A minibinder against a YecA family protein

The surface this binder covers is mostly helical, with loops at its edges, and it mixes acidic side chains with hydrophobic patches. It belongs to a YecA family protein from Pseudomonadota, and the sequence we use may be a single domain of it.

Here is the target: MSTAEPIGPDYAQLTEALSSADVDMSAAEAHGLLTGAIVSPSPPAPARLFFGTGDGFSSPGGRQLLAALEDAARETEYRLRGMEFGFEPMLPAEASLDQRVEALADWCRGFIYGIAAGGVRDPGALNGDAGEFLGDALQISEAETSPDESEEEQERDLAEIVEYVRIGVQLVYEELHGRPDPLSTDPGPE

And here is our starting minibinder, 63 residues long: MRFNVERLRRRMARKFERLAKRRGFTELPEEFEEYLEEGIPMSAEELRELIEKVRKKIRKKKR

The two are predicted to dock like this:
Amino acid sequence: MSTAEPIGPDYAQLTEALSSADVDMSAAEAHGLLTGAIVSPSPPAPARLFFGTGDGFSSPGGRQLLAALEDAARETEYRLRGMEFGFEPMLPAEASLDQRVEALADWCRGFIYGIAAGGVRDPGALNGDAGEFLGDALQISEAETSPDESEEEQERDLAEIVEYVRIGVQLVYEELHGRPDPLSTDPGPE
Amino acid sequence: MRFNVERLRRRMARKFERLAKRRGFTELPEEFEEYLEEGIPMSAEELRELIEKVRKKIRKKKR
Repeated sequence: MSTAEPIGPDYAQLTEALSSADVDMSAAEAHGLLTGAIVSPSPPAPARLFFGTGDGFSSPGGRQLLAALEDAARETEYRLRGMEFGFEPMLPAEASLDQRVEALADWCRGFIYGIAAGGVRDPGALNGDAGEFLGDALQISEAETSPDESEEEQERDLAEIVEYVRIGVQLVYEELHGRPDPLSTDPGPE
Repeated sequence: MRFNVERLRRRMARKFERLAKRRGFTELPEEFEEYLEEGIPMSAEELRELIEKVRKKIRKKKR
């Protein structure tokens, strides 16, 4: 029997699911939002995260999108729970430099909102390595290419920033996840 | 893109060190520790190679 390794949608599949549900969000932003919720102290379910109290998930497109989001969440958490640093942000592979930088910025914007939705009311109050990463993710969410820099340099920079996001997200998961209840509190920070 | 990539590289390396230690990996390569402690510059490629060495050891897992 095969392993229980969950397999979520790829970028194109999630893009199609979002479009079919009339959700105006890139797959990168959606995966960022989902990931931010997952690493947070009190992860909301994907239905609440993407549809709130509405019933948009009950349409055929909404149900397809919700199933894709749930598959993506299972794969994402599987990679974060693993020991081998398997998490990757979902970004388009076959796209121009401009489009890949925009996707990374979208991803980080989603991530910041997802962490807030999962109970981090004041991200600026986080200390240490998790707070440092969140501040950097905010800066990355505003990233653009520059025509004054070489494409080769910007490709190298983008690759380094994506690696930073991989490691930073893993650290945030380990620092924040599992701290939802003051009574059982001790602690991710430890 | 206008980032101080060297600063982000160092931030990544410190976070990776914490993550590796949490997995029981307390003997990081000497050149990695020198980078973190002494501020000796390290290229992105050198850091990636060191991180990959540690990942391989984690996958082989002694404990």

The binder's first helix lies across the target's F85, Y164, I167 and L171, among acids such as D129, E132, E174 and E175. Its N-terminal tail reaches toward the target's I161, and its third helix passes the target's M83 to F85 loop. All the structures and binding effects here are computed rather than measured, so they may be mistaken. Each variant is made from the best design so far, which we call the reference, and is compared with it. Edits always name binder residues.

Variant 1. We begin with E52R, a charge reversal in the third helix, where the glutamate makes no lasting contact with the target. The edit is predicted to neither help nor hurt binding, so the reference stays. The arginine finds no partner either, although the binder's R55 adds a hydrogen bond to the backbone of the target's F85. Extra positive charge at this spot apparently offers little.

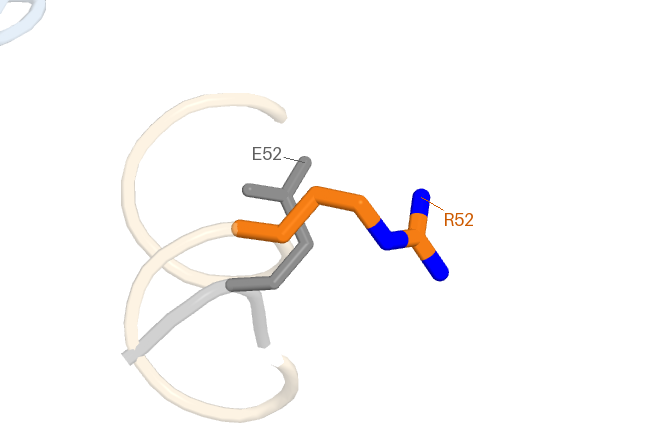
E52R, with no target residue near enough to draw; in the close-ups, the old side chain is gray, the new one orange and target residues blue. These views use one predicted model apiece and draw its polar contacts as dashes; the text goes by what most predictions agree on, which may be fewer bonds.

Variant 2. E31K reverses a charge in the second helix, again at a glutamate that stays clear of the target. This variant is predicted to leave the binder better able to bind, and it becomes the reference. The lysine also stays clear, and the only addition is a contact between the binder's M1 and the target's Q154. Long-range attraction to an acidic target is conceivable, but E52R brought no such benefit, and the contacts don't explain the difference.

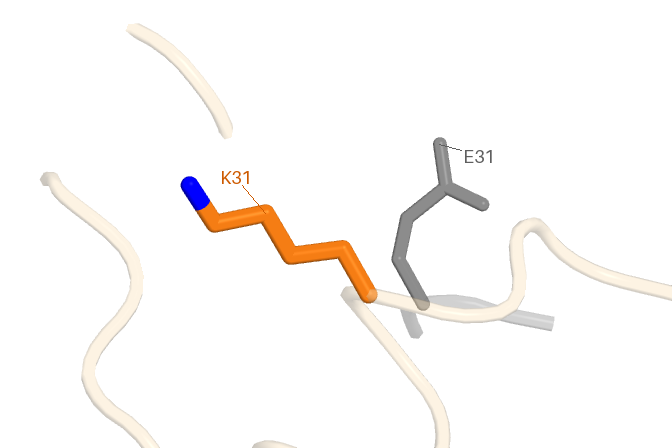
E31K, with no target residue close enough to appear.

Variant 3. R18E takes us to the first helix, where the arginine forms salt bridges with the target's D129 and E175. In the model, the edit renders the binder far less potent at binding, and we discard it. The glutamate holds on to nothing. The likely cost is twofold: the salt bridges go, and a negative charge arrives beside the target's acids.

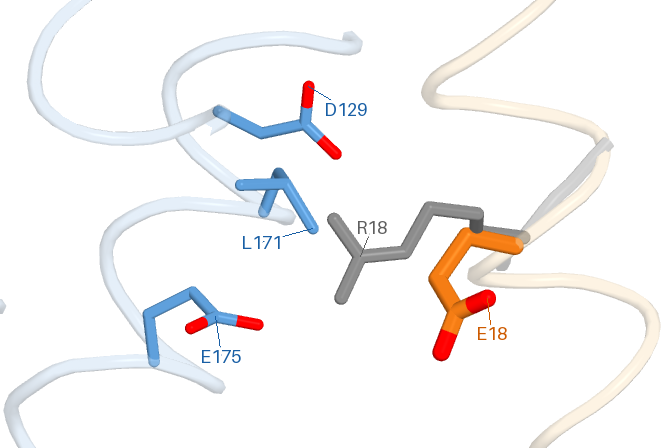
R18E beside the target's D129, L171 and E175.

Variant 4. Now consider R22Y+I58Y. R22 pairs with the target's E174 and E175, while I58, in the third helix, rests against M83, E84 and F85. Following these edits, the binder is expected to bind much less tightly, so neither is kept. Y22 lies against the target's L171, E174 and E175 and hydrogen-bonds to E175, but it has no charge to offer. Y58 loses touch with the target, and the binder's R23 shifts its backbone hydrogen bond from M83 to G82. Either the lost salt bridges or the lost loop contacts could be responsible.

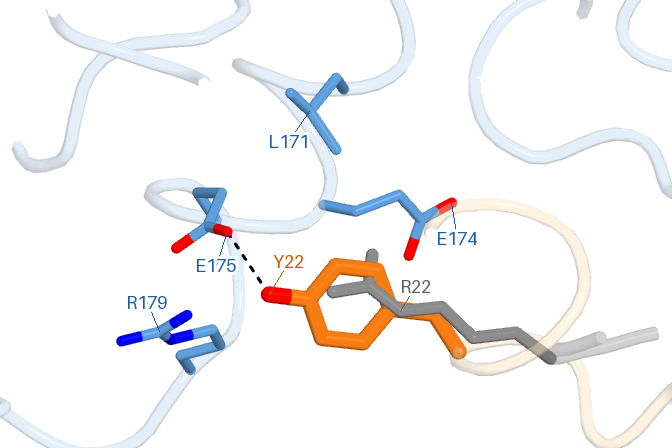
R22Y with the target's L171, E174, E175 and R179.

Variant 5. A20F puts a large ring in the first helix, where the alanine only grazes the target's F85. The predicted outcome is a loss of affinity, and the reference stands. The new ring never settles against the target. The binder's R55 and I58 lose contact with F85, while I51 gains it and smaller changes appear elsewhere. That suggests the added bulk rearranges the binder around F85.

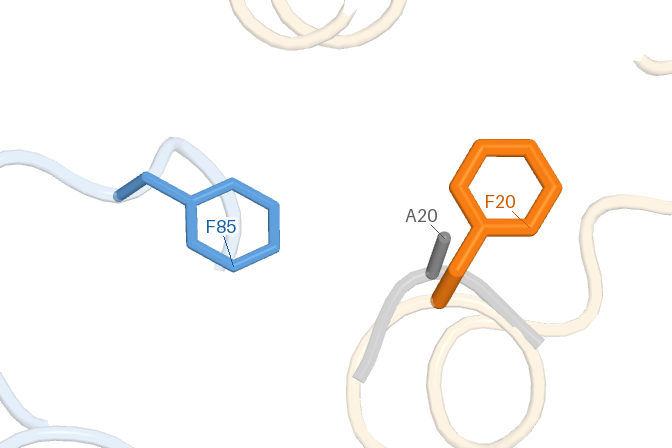
A20F next to the target's F85.

Variant 6. A20V makes a more modest enlargement of that same alanine at the edge of the target's F85. This edit is predicted to hurt binding, and it is dropped. The valine does reach F85, and the binder's R2 and R48 gain contacts with the target's D148 and E163. So added contacts need not mean a better design. Since both larger residues fare worse, this position may have little spare room.

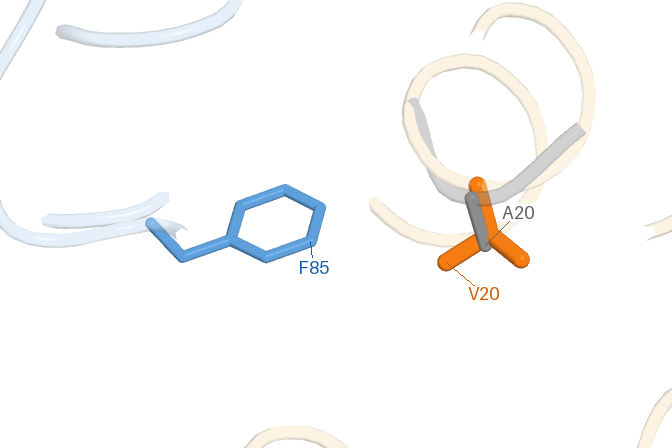
A20V next to the target's F85.

Variant 7. R11A+K15H changes two basic residues in the first helix. R11 forms salt bridges with the target's E132 and D136 and touches Y164. K15 pairs with E132, hydrogen-bonds to Y164, and lies along D129, F133 and L171. The modelled variant is less able to bind, and we set it aside. A11 retains only Y164, and H15 only D129 and L171. The binder's R7 takes over the bridges to E132 and D136, apparently without making up the loss. This pair alone cannot tell us how much each edit costs.

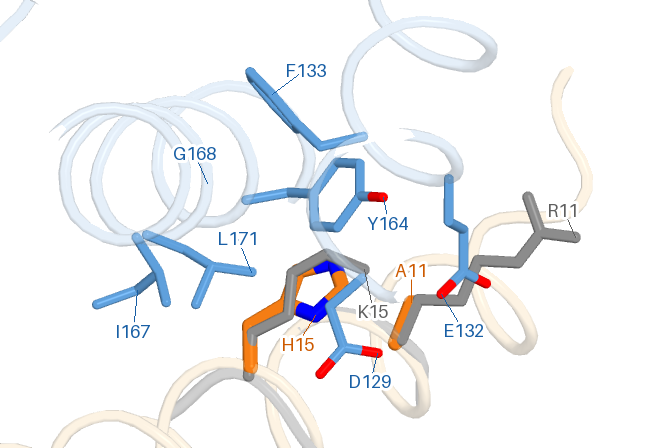
K15H and R11A, with target residues including D129, E132, Y164 and L171.

Variant 8. R23K exchanges one positive residue for another. The arginine lies against the target's M83 and F85, hydrogen-bonds to the M83 backbone, and pairs with E174. The edit is computed to make the binder far less potent at binding, so the arginine stays. Lysine keeps E174 and F85 and touches Q170, but it leaves M83 and bonds to the G82 backbone instead. Farther off, the binder's K15 loses its hydrogen bond to Y164. Charge alone seems insufficient here, and arginine's longer reach and flat guanidinium group probably fit this loop better.

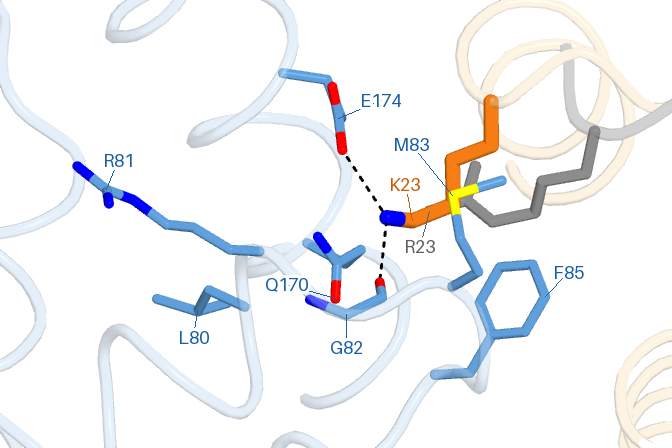
R23K amid target residues including G82, M83, F85, Q170 and E174.

Variant 9. I51V removes a methyl group from a third-helix residue that just brushes the target's E163. With this edit, the binder is expected to bind more tightly, and we have a new reference, carrying E31K+I51V. Valine brushes E163 just as lightly, and the binder's M1 gives up its side contact with Q154. The helix may sit more comfortably, but the contacts offer no explanation.

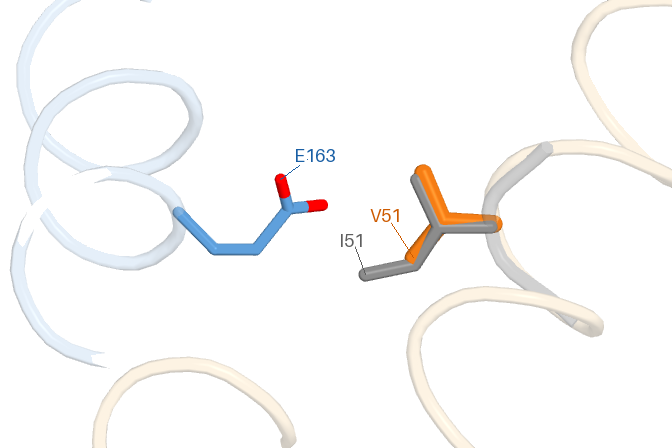
I51V near the target's E163.

Variant 10. Next is K15L+R48H. In this reference, K15 bridges to both D129 and E132 on the target, hydrogen-bonds to Y164, and touches F133 and L171. R48, in the third helix, only skims A159, E160 and E163. The prediction is a large loss of affinity, and both edits are discarded. H48 gains a hydrogen bond to E163, but L15 keeps only its contacts with D129 and L171. Losing the lysine's charged tip is the likelier cause, though R48H may contribute.

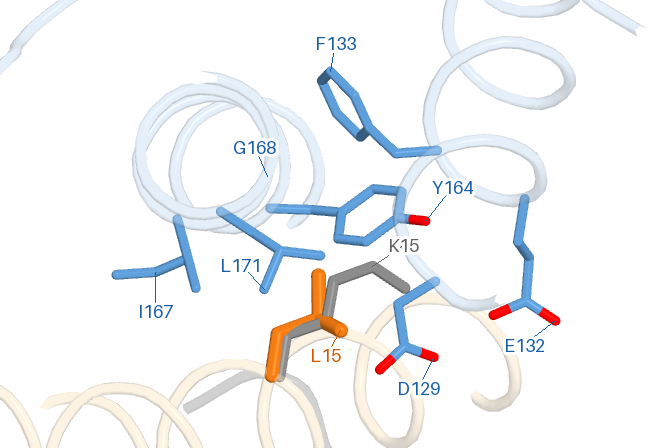
K15L among target residues including D129, E132, F133, Y164 and L171.

Variant 11. R55K alters a third-helix arginine that leans on the target's F85 and hydrogen-bonds to the E84 backbone, close to the like charge of the target's R166. Predicted binding is about unchanged, so the reference holds. Lysine keeps F85 and forms a salt bridge with E163. The binder's R59 takes over the backbone bond, while I58 slips off M83 and E84. Gains and losses may roughly cancel.

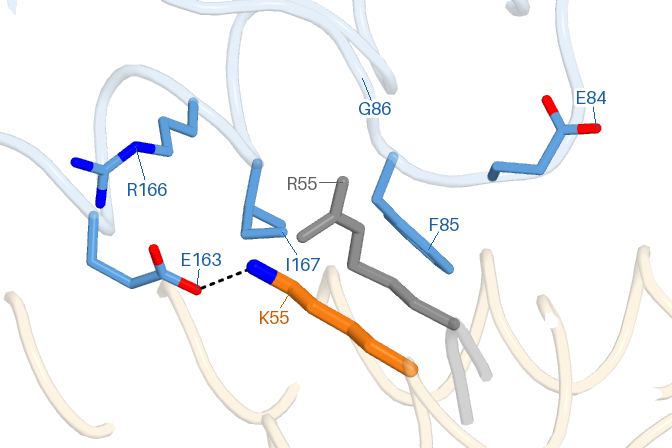
R55K with target residues including E84, F85, E163 and R166.

Variant 12. K15H now comes by itself, replacing the lysine that links the target's D129, E132 and Y164. The variant is predicted to bind less well, and we don't keep it. Histidine still touches D129, Y164 and L171 and hydrogen-bonds to E132, but the salt bridges and the hydrogen bond to Y164 disappear. The binder's R14 steps in at D129, while F16 loses I167. Shorter and mostly uncharged at neutral pH, histidine seems a poor substitute among these acids.

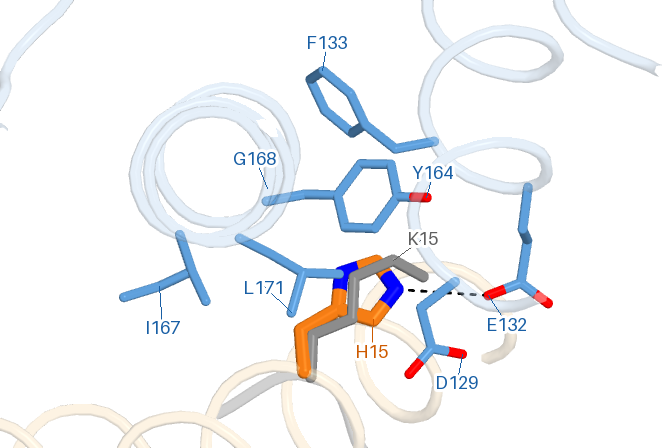
K15H with target residues including D129, E132, Y164 and L171.

Variant 13. V5L+F16L changes two hydrophobic residues in the first helix. V5 sits against the target's D157 and E160, and F16 against F85 and I167. Together the edits are computed to leave the binder far less potent at binding, and neither goes forward. Both leucines keep the same partners, and the third helix even adds contacts, so the contacts alone don't account for this. Leucine may fill the space by F85 less well than a ring, or be awkward at position 5; we cannot separate the two.

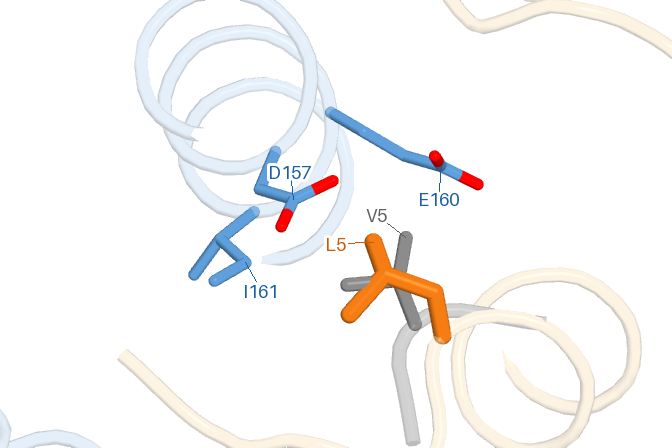
V5L beside the target's D157, E160 and I161.

Variant 14. L19E introduces a charge where leucine nestles among the target's F85, Q170, L171 and E174. After this edit, the binder is expected to bind much less tightly, and the leucine stays. The model cannot place this variant on the target with confidence, so we have no new contacts to read. Presumably, burying a carboxylate in a largely hydrophobic patch beside E174 is very costly.

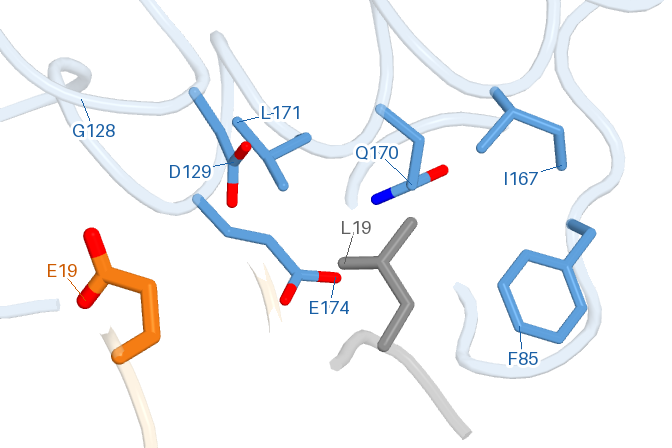
L19E, laid onto the earlier design's pose, with target residues including F85, Q170, L171 and E174.

Variant 15. L28F+R55E pairs a loop edit with a charge reversal. L28 has no regular target contact, while R55 touches the target's F85 and the E84 backbone, near R166. The predicted outcome is a gain of affinity, and both edits join the reference. F28 stays off the target. E55 keeps F85 and forms a salt bridge with R166, although the backbone bond goes and I58 leaves M83 and E84. Turning repulsion into attraction is a plausible reason, and fits the lack of gain with lysine. But F28 could also help within the binder, so the credit stays with the pair.

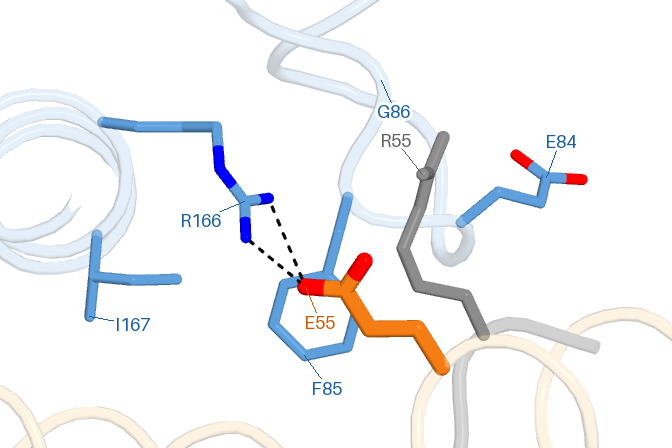
R55E with target residues including E84, F85 and R166.

Variant 16. We try K15H on this updated reference, where the lysine still bridges to the target's D129 and E132 and hydrogen-bonds to Y164. The edit is predicted to hurt binding badly, and it is rejected. Histidine again touches D129, Y164 and L171 and hydrogen-bonds to E132, without salt bridges. This time no other binder residue steps in at D129, which may be why the penalty is larger.

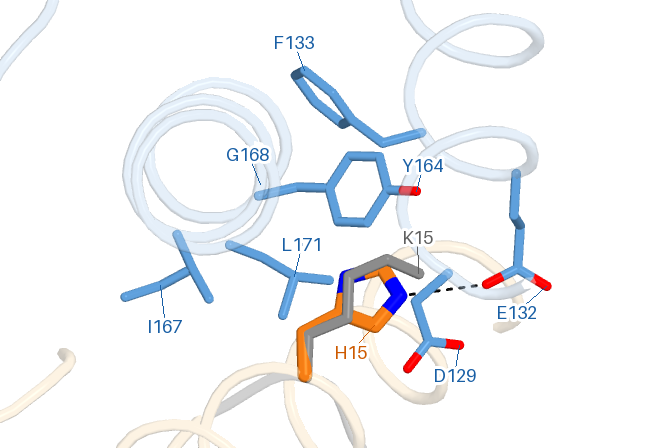
K15H on the updated reference, with target residues including D129, E132, Y164 and L171.

The best design overall is variant 15, carrying L28F+E31K+I51V+R55E. It is predicted to bind far better than the starting design, with a confidently modelled interface.

Here is its sequence: MRFNVERLRRRMARKFERLAKRRGFTEFPEKFEEYLEEGIPMSAEELRELVEKVEKKIRKKKR

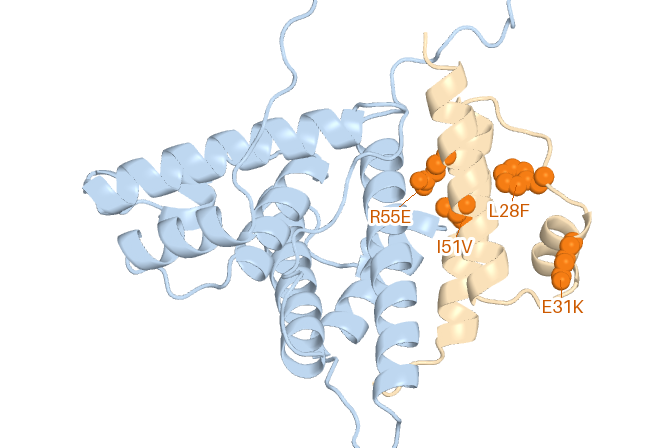
The whole final complex, with the target pale blue, the binder pale orange and the side chains that differ from the start as orange spheres.

So what does this target want? The predictions favor a first helix with a hydrophobic center and long, positive side chains around it. The binder's L19 and F16 cover the target's F85, L171 and I167, with M12 alongside, and M1 and F3 anchor the tail near I161. Of these, only L19 was changed alone. Among the charges, the clearest preferences are lysine at 15 for the target's D129 and E132, arginine at 18 for D129 and E175, and arginine specifically at 23 for the M83 loop and E174. R11 and R22 also meet acids, though their support comes from paired edits.

In the third helix, the predictions favor valine at 51 and, in company with F28, glutamate at 55 facing the target's R166. They also favor lysine at 31, away from the interface, for reasons that remain unclear. They advise against acids at 18 or 19, histidine at 15, lysine at 23 and added bulk at 20, even when the replacement keeps a charge or makes a new contact.